The target is an SHS2 domain-containing protein from Candidatus Moranbacteria.

Target sequence: MSKNKMSLLLYNLLGKKPKGFGLEIEDRSLKAFMIEKKRKGKCRVLSCGMKNLKKGIMQDGQVFDTEALASEIKELLKSTKPYPIKNKLVVFSVPENKAFIRTISIPKMRKEEADEAVKWETEANIPIAVERVYLDWQIIQERGENNEILVTAVPKEIIDKYSEVMKLAGLDILAVEVDIIATVRSLTEEKDSSSSGRPVVIADVGEGVTSLAIAKNQVPYFTSSLPVGGVTFTDALQKGLGVSYEKAEELKLKYGLGKMREDDILYKIYNPIIENLVTGIEKSIRFYEGSINTKEKVEKLILSGGGSLLHDIVDYLAIRMKKEVITGDTVQSLDLPGNFSEETKKSLIPFATAIGLAERAINCDD

Starting binder sequence: LEEELRWAKRKIIETPVFIAMAIREIIKAIERGGEEGEEDFRDLMLQLIFALDFYKDLLEDYPDVKAEVEEERRRQ

Co-folded model of the target and the binder:
Amino acid sequence: MSKNKMSLLLYNLLGKKPKGFGLEIEDRSLKAFMIEKKRKGKCRVLSCGMKNLKKGIMQDGQVFDTEALASEIKELLKSTKPYPIKNKLVVFSVPENKAFIRTISIPKMRKEEADEAVKWETEANIPIAVERVYLDWQIIQERGENNEILVTAVPKEIIDKYSEVMKLAGLDILAVEVDIIATVRSLTEEKDSSSSGRPVVIADVGEGVTSLAIAKNQVPYFTSSLPVGGVTFTDALQKGLGVSYEKAEELKLKYGLGKMREDDILYKIYNPIIENLVTGIEKSIRFYEGSINTKEKVEKLILSGGGSLLHDIVDYLAIRMKKEVITGDTVQSLDLPGNFSEETKKSLIPFATAIGLAERAINCDD
Amino acid sequence: LEEELRWAKRKIIETPVFIAMAIREIIKAIERGGEEGEEDFRDLMLQLIFALDFYKDLLEDYPDVKAEVEEERRRQ
Repeated sequence: MSKNKMSLLLYNLLGKKPKGFGLEIEDRSLKAFMIEKKRKGKCRVLSCGMKNLKKGIMQDGQVFDTEALASEIKELLKSTKPYPIKNKLVVFSVPENKAFIRTISIPKMRKEEADEAVKWETEANIPIAVERVYLDWQIIQERGENNEILVTAVPKEIIDKYSEVMKLAGLDILAVEVDIIATVRSLTEEKDSSSSGRPVVIADVGEGVTSLAIAKNQVPYFTSSLPVGGVTFTDALQKGLGVSYEKAEELKLKYGLGKMREDDILYKIYNPIIENLVTGIEKSIRFYEGSINTKEKVEKLILSGGGSLLHDIVDYLAIRMKKEVITGDTVQSLDLPGNFSEETKKSLIPFATAIGLAERAINCDD
Repeated sequence: LEEELRWAKRKIIETPVFIAMAIREIIKAIERGGEEGEEDFRDLMLQLIFALDFYKDLLEDYPDVKAEVEEERRRQ
């Protein structure tokens, strides 16, 4: 019996198949995640996987090789575990730095009138003509005679290119979502079971970029990006120690931040990078507290992404910033089969966005 | 609802068959050994764990259907 036959049998055996799955697209990686609702309790994980992308396919959220990216997506879906994802409907991500995310207030009105009012208000608040973006909106909160609205606008040129890739991969689009919205969905459900949560910073430390969001009530009121990520640390070690990239990566993963003592060569190499990260987070907090919400202080930081796994980064940031810092719990809404340990939970920390996309995929209308 | 119960009955019957097949394939992977056998073992163990977890939920969610299948087996 080949393992392909066993994988197919498992695919056919497991529960109700969802309409679709989540696909996270980044410059250097792809992630897929598929879940289903259970009769009782949390969602069951059905299959997931990730695949690194070669340089030249994606850069800064832009697709340079549509055929190569489609091929990589097909290979990812064939390699997911415990069985290949064969579903054709996808919810995929676009990067936050290609989108405009804003909250606005409009009077309560009929849906048809609201569509036009949102377009008018959005045009005043974005630097691109509304005709050149795909626009989506949702009501966050009712406030007397007004509604608070989350508006998302993404240039049509960007969406159309990603859509071309999906077609080449043999996929049908169920929805498109800005990655930080999916990330906020997956990371805040455990902590925000009440509707009146306090603002939190989410810092998703990826390979080349750290994406920041300041979220309240599961809404990203402020987003930003910093050019700091896992590669930034590895490059610094490579240059500072004069070793190969592969050796630098090994040392980074083995020692992480360590205790970051002043007499340590790793401390001297890492410290400027960590301070850039801290400065960027603190600037974002000051802007939010000074311009968006002057009533509440941001006292909590949630780290996610592969870079959040650096040894001692959570403790260092908590001390340095004098705030509560935790690693995001990407599996808070999921049932993981078998004897799942803290090691298994760690392996899913990089999947915050993909899990959020999968959650949307099972909740999409029609 | 009736369609759901028919689905559940089918799965309660089918899942132990898959579990038995997976166990046999795991034994074969152990006997082969080497890098290929070890990789197959890990993949098959993961598949077995998913099937067992599904089966547990299935039996907990549909106790009357479980009893029906058990009764039918006793008559054979």

All structures and binding effects here were computed rather than measured, and they may be mistaken.

## Candidate 1: F54Y+D61N

The starting binder served as the first reference. In its second helix, Phe54 packed against target Leu13 and Leu14, while Asp61 lay against target Arg39 and shared a backbone hydrogen bond with it. Computed binding went down sharply.

No reliable bound arrangement emerged. Tyrosine may have pushed a hydroxyl into a greasy patch, or asparagine may have given up a useful negative charge beside arginine.

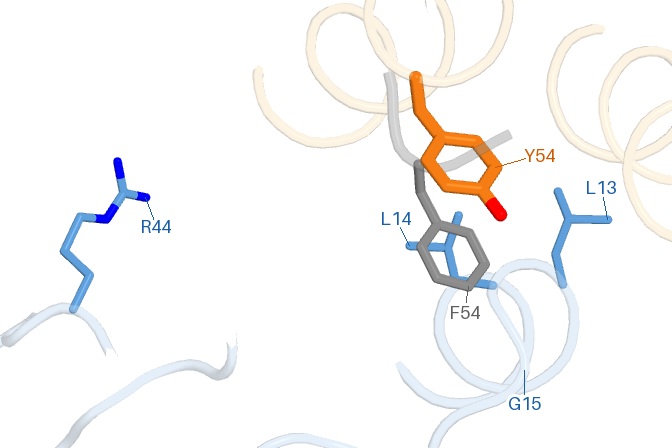
F54Y with target Leu13, Leu14, Gly15 and Arg44, showing the old side chain in gray, the new one in orange and target residues in blue. Dashes in these pictures mark polar contacts in a single prediction; the text follows the consensus of the predictions, so the two can differ.

## Candidate 2: W7H+D53M

Binder Trp7, in the first helix, had no consistent contact, and Asp53, in the second, rested on target Pro337. Predicted affinity decreased.

His7 likewise made no lasting contact. Met53 still touched Pro337, but binder Phe50 no longer did, and binder Asp57 came near the like-charged target Asp335. The longer methionine may have nudged this target loop, though His7 could also have contributed.

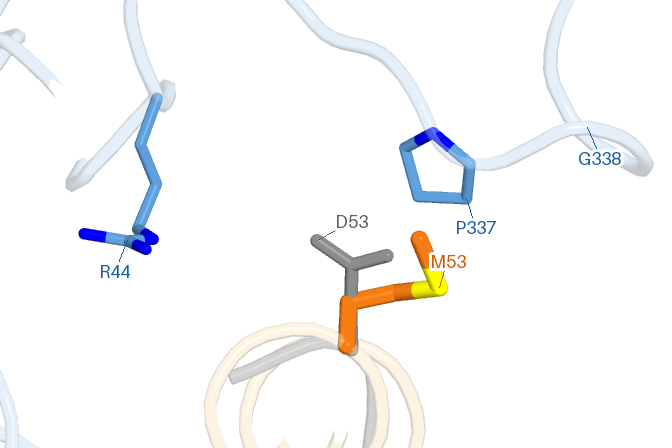
D53M beside target Arg44, Pro337 and Gly338.

## Candidate 3: D40W+Y62D

Binder Asp40 formed a salt bridge with target Lys3, and Tyr62, in the loop after the second helix, leaned on target Arg39. The result was a large predicted loss.

The model could not place this binder with confidence. Tryptophan cannot form a salt bridge and aspartate offers no ring for arginine to lie on, so either replacement could have been costly.

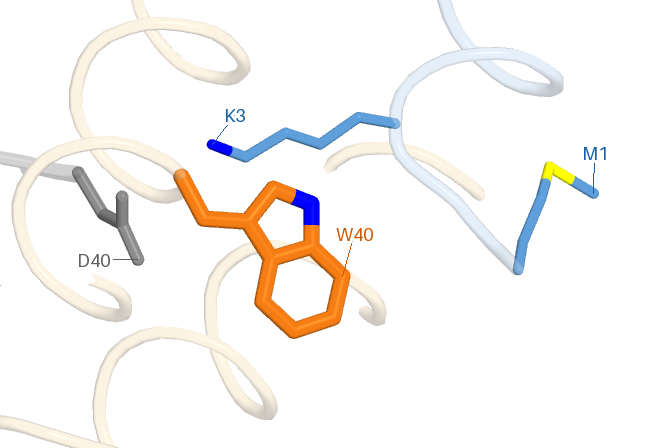
D40W beside target Met1 and Lys3.

## Candidate 4: A22I+F50L

Ala22, in the binder's first helix, only grazed target Met6. Phe50, in the second, packed against Leu46 on a target strand and the loop prolines Pro82 and Pro337. Predicted affinity fell steeply.

The bound position became uncertain. Leucine may have been too small to span the surface that the ring covered, or isoleucine too bulky for the space near Met6.

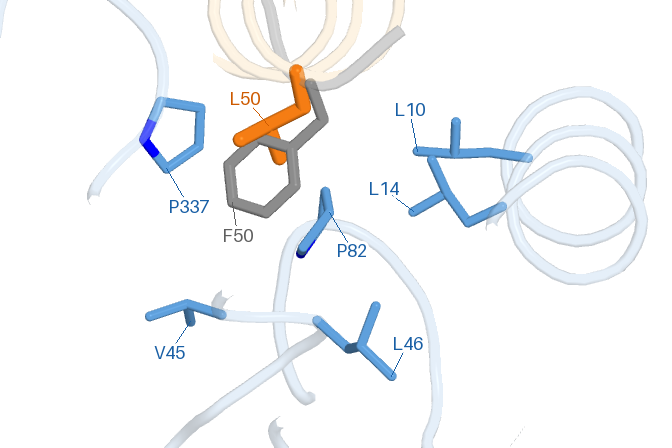
F50L, laid onto the reference pose, with target Leu10, Leu14, Val45, Leu46, Pro82 and Pro337.

## Candidate 5: Q47M+D53S

Binder Gln47, in the second helix, packed against target Met6, Leu10 and Pro82, and hydrogen-bonded to Ser7 and the Pro82 backbone. Binder Asp53 lay on target Pro337. Computed binding went up, and this candidate became the reference.

Met47 gave up the hydrogen bonds and the Pro82 contact, packing on Met6, Ser7 and Leu10 instead. Ser53 stayed on Pro337. Binder Asp43 gained packing against target Lys3, while binder Asp57 sat near target Asp335. Flexible, nonpolar methionine plausibly suited the hydrophobic face of the target helix, and serine removed a charge near a proline, but their contributions were not separated.

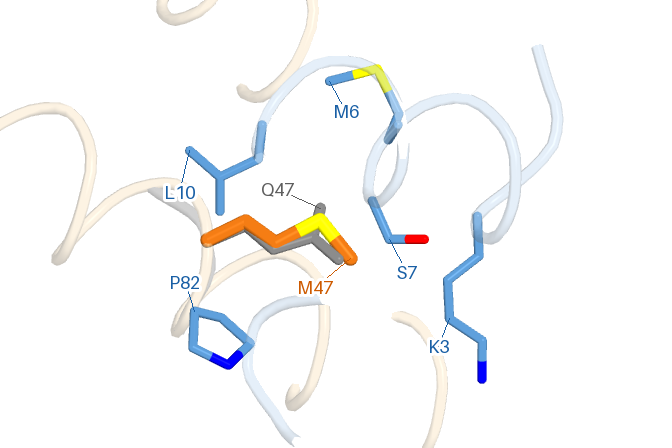
Q47M among target Lys3, Met6, Ser7, Leu10 and Pro82.

## Candidate 6: F18L+A51I

From the binder's first helix, Phe18 covered target Met6, Leu9, Leu10 and Leu13. Ala51, on the second, just brushed Leu10. A large predicted loss followed.

Leu18 reached only Leu9 and Leu13, while Ile51 packed on Leu10 and Leu13. Binder Lys11 lost its hydrogen bond to the Leu13 backbone, Thr15 lost contact with Leu13, and Met21 with Met6. Moving bulk from one binder helix to the other apparently loosened the first helix's grip.

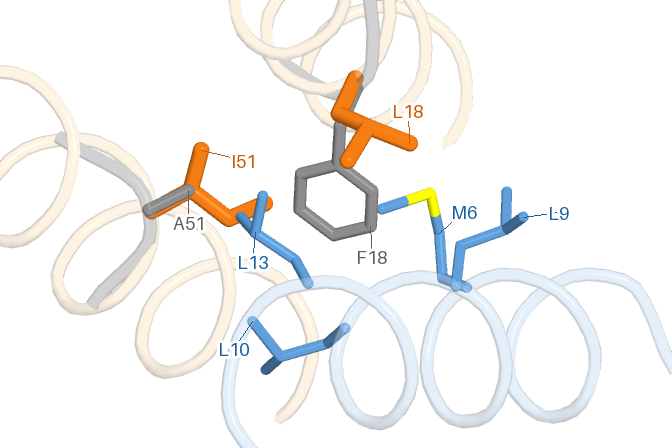
F18L+A51I against target Met6, Leu9, Leu10 and Leu13.

## Candidate 7: A22T+D43L

Binder Ala22 lay at the fringe of target Met6, and Asp43 made salt bridges with target Lys3 and Lys81, also packing on Lys3. Computed binding dropped a long way.

No dependable complex was found. Leucine could not answer the lysines' positive charge, a likely cost. Threonine, branched like the earlier isoleucine, may also have crowded position 22.

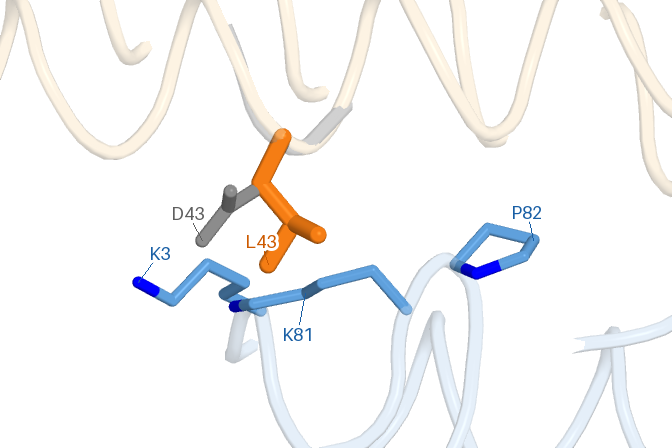
D43L, laid onto the reference pose, with target Lys3, Lys81 and Pro82.

## Candidate 8: E39Q+L44S

In the binder's second helix, Glu39 formed a salt bridge with target Lys3, and Leu44 packed on target Met6. Predicted affinity decreased greatly.

Gln39 hardly reached Lys3, and Ser44 had no stable partner. Binder Glu25 also lost its packing on target Met1, and binder Asp40 its packing on Lys3. Small, polar serine probably left Met6 less covered, although the missing charge may have mattered too.

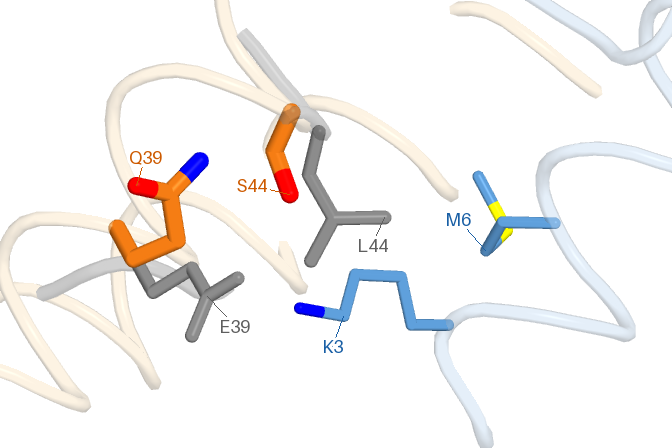
E39Q+L44S near target Lys3 and Met6.

## Candidate 9: K11G+M47F

Binder Lys11 hydrogen-bonded to the backbone of target Asn12 and Leu13, and Met47 fitted against target Met6, Ser7 and Leu10. The pair brought a heavy predicted loss.

The binder had no convincing placement. Glycine removed the hydrogen-bonding side chain and tends to destabilize helices, while a rigid ring may not have fitted where methionine could bend.

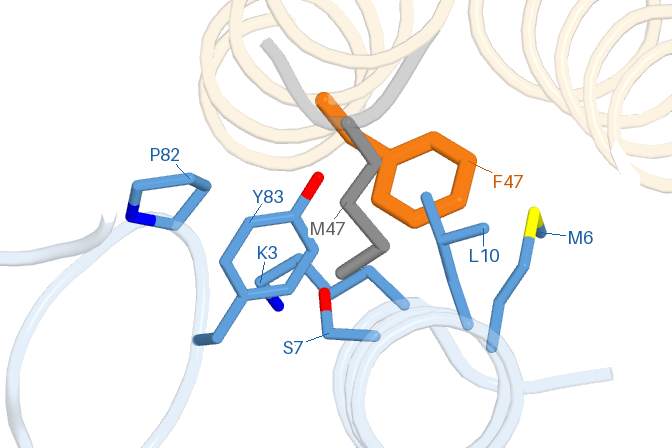
M47F among target Lys3, Met6, Ser7, Leu10, Pro82 and Tyr83.

## Candidate 10: E25W+M47L

Glu25, in the binder's first helix, packed on target Met1 and Met6 and hydrogen-bonded to the Met1 backbone. Binder Met47 touched target Met6, Ser7 and Leu10. Computed binding went far down.

The model gave no trustworthy arrangement. Branched leucine may have fitted less well than slender methionine, but bulky tryptophan in place of the hydrogen-bonding glutamate could equally explain the result.

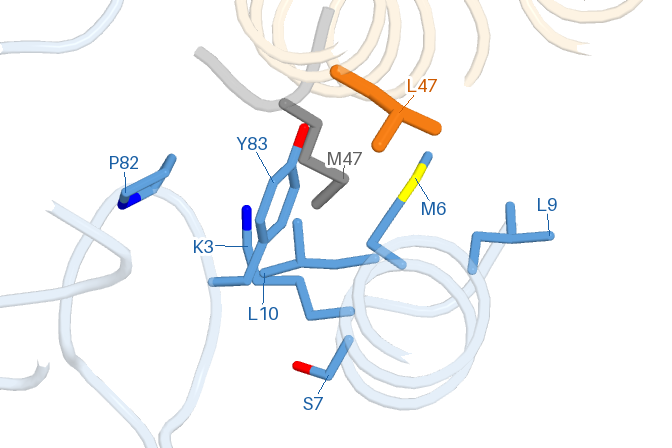
M47L among target Lys3, Met6, Ser7, Leu9, Leu10, Pro82 and Tyr83.

## Candidate 11: F18L+D57W

Binder Phe18 lay across target Met6, Leu9, Leu10 and Leu13. Binder Asp57 formed salt bridges with target Lys38 and Arg44 and packed on Arg44, though it was also near Asp335. The predicted loss was severe.

How this binder would sit was left unresolved. Any relief from repulsion by Asp335 was presumably outweighed by the missing salt bridges, the smaller side chain at 18, or both.

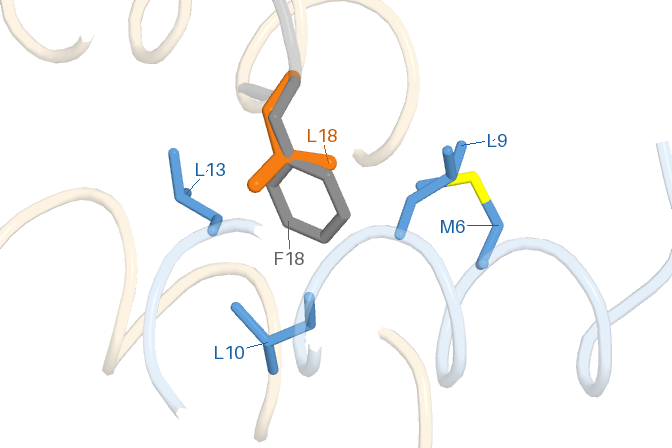
F18L, laid onto the reference pose, with target Met6, Leu9, Leu10 and Leu13.

## Candidate 12: L1S+L59D

Neither Leu1, at the binder's amino terminus, nor Leu59, in its second helix, touched the target consistently. Predicted affinity increased, making this candidate the new reference.

Ser1 and Asp59 also stayed clear of the target, so contacts did not explain the gain. Polar residues may simply have suited these spots on the binder better than leucine.

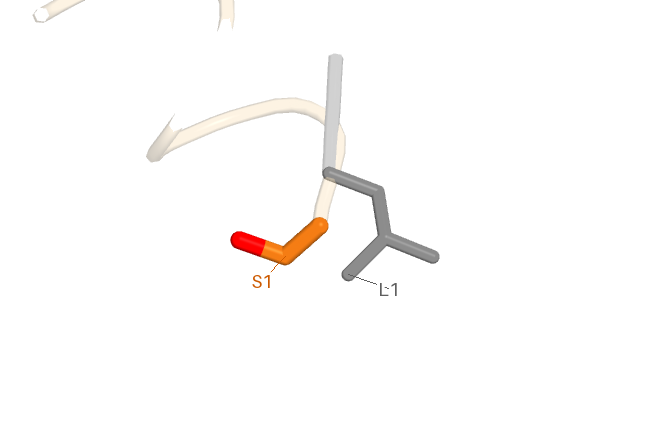
L1S, with no target residue close enough to be drawn.

## Candidate 13: I23R+E39K

Ile23, in the binder's first helix, had no regular target partner, and in this reference binder Glu39 only skimmed target Lys3. Computed binding stayed about level, and the reference was kept.

Arg23 remained away from the target, while Lys39 put a positive charge near Lys3. Tolerance of this reversal suggested that position 39 was peripheral, and pointed toward L44S as the costlier replacement in candidate 8.

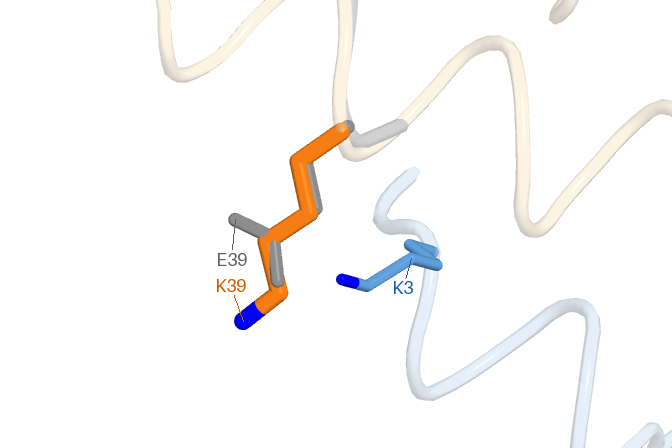
E39K near target Lys3.

## Candidate 14: E39T+L44F

Binder Glu39 was in marginal contact with target Lys3, and Leu44 sat against target Met6. Predicted affinity decreased dramatically.

No credible bound pose was obtained. Since position 39 had accepted lysine, suspicion fell mainly on Phe44, whose ring may have been too large beside Met6. Threonine's poor fit in helices could have added to the cost.

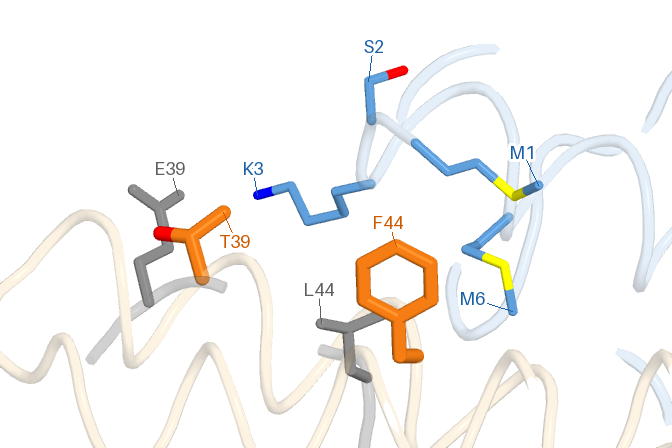
L44F+E39T, laid onto the reference pose, with target Met1, Ser2, Lys3 and Met6.

## Candidate 15: I23R+E36K

Binder Ile23 and Glu36, one on each helix, both lacked lasting target contacts. Predicted affinity was essentially unchanged, and neither replacement was carried forward.

Arg23 and Lys36 found no steady partners either, which probably explained the small effect, although binder Asp57 lost its packing on target Lys38.

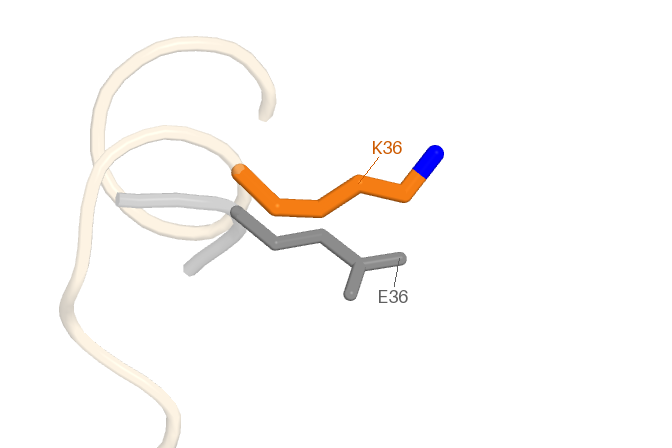
E36K, with no target residue near enough to be shown.

## What the predictions favor

The best design was candidate 12, carrying L1S+Q47M+D53S+L59D. Its modelled interface was confident, and it showed a large predicted gain over the start.

Final binder sequence: SEEELRWAKRKIIETPVFIAMAIREIIKAIERGGEEGEEDFRDLMLMLIFALSFYKDLDEDYPDVKAEVEEERRRQ

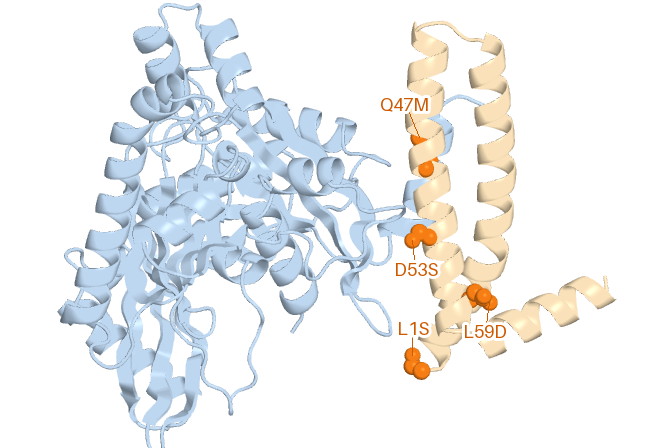
The final complex, with the target in pale blue, the binder in pale orange and the side chains that differ from the start as orange spheres.

Because replacements came in pairs, preferences at single positions remain inferences. The predictions favor a closely fitted hydrophobic core over the target helix bearing Met6, Leu9, Leu10, Leu13 and Leu14. On the binder, that means phenylalanine at 18 and 54, leucine at 44 and flexible methionine at 47, supported by Thr15 and Met21. Binder Phe50 extends this core to target Leu46, Pro82 and Pro337, with a small serine at 53 alongside.

Around the core, they favor acidic side chains facing the target's basic ones: Asp40 and Asp43 at Lys3, Asp43 also at Lys81, Asp57 at Lys38 and Arg44, and Asp61, with Tyr62, at Arg39. Binder Lys11 and Glu25 hold opposite ends of the target helix. Away from the interface, polar residues are favored at 1 and 59, while 23, 36 and 39 tolerate positive charge.

The changes to avoid, by these predictions, are shrinking the core phenylalanines, adding bulk at 22 or 51, resizing Leu44, putting a ring or branch at 47, and trading the salt-bridging aspartates for hydrophobic residues.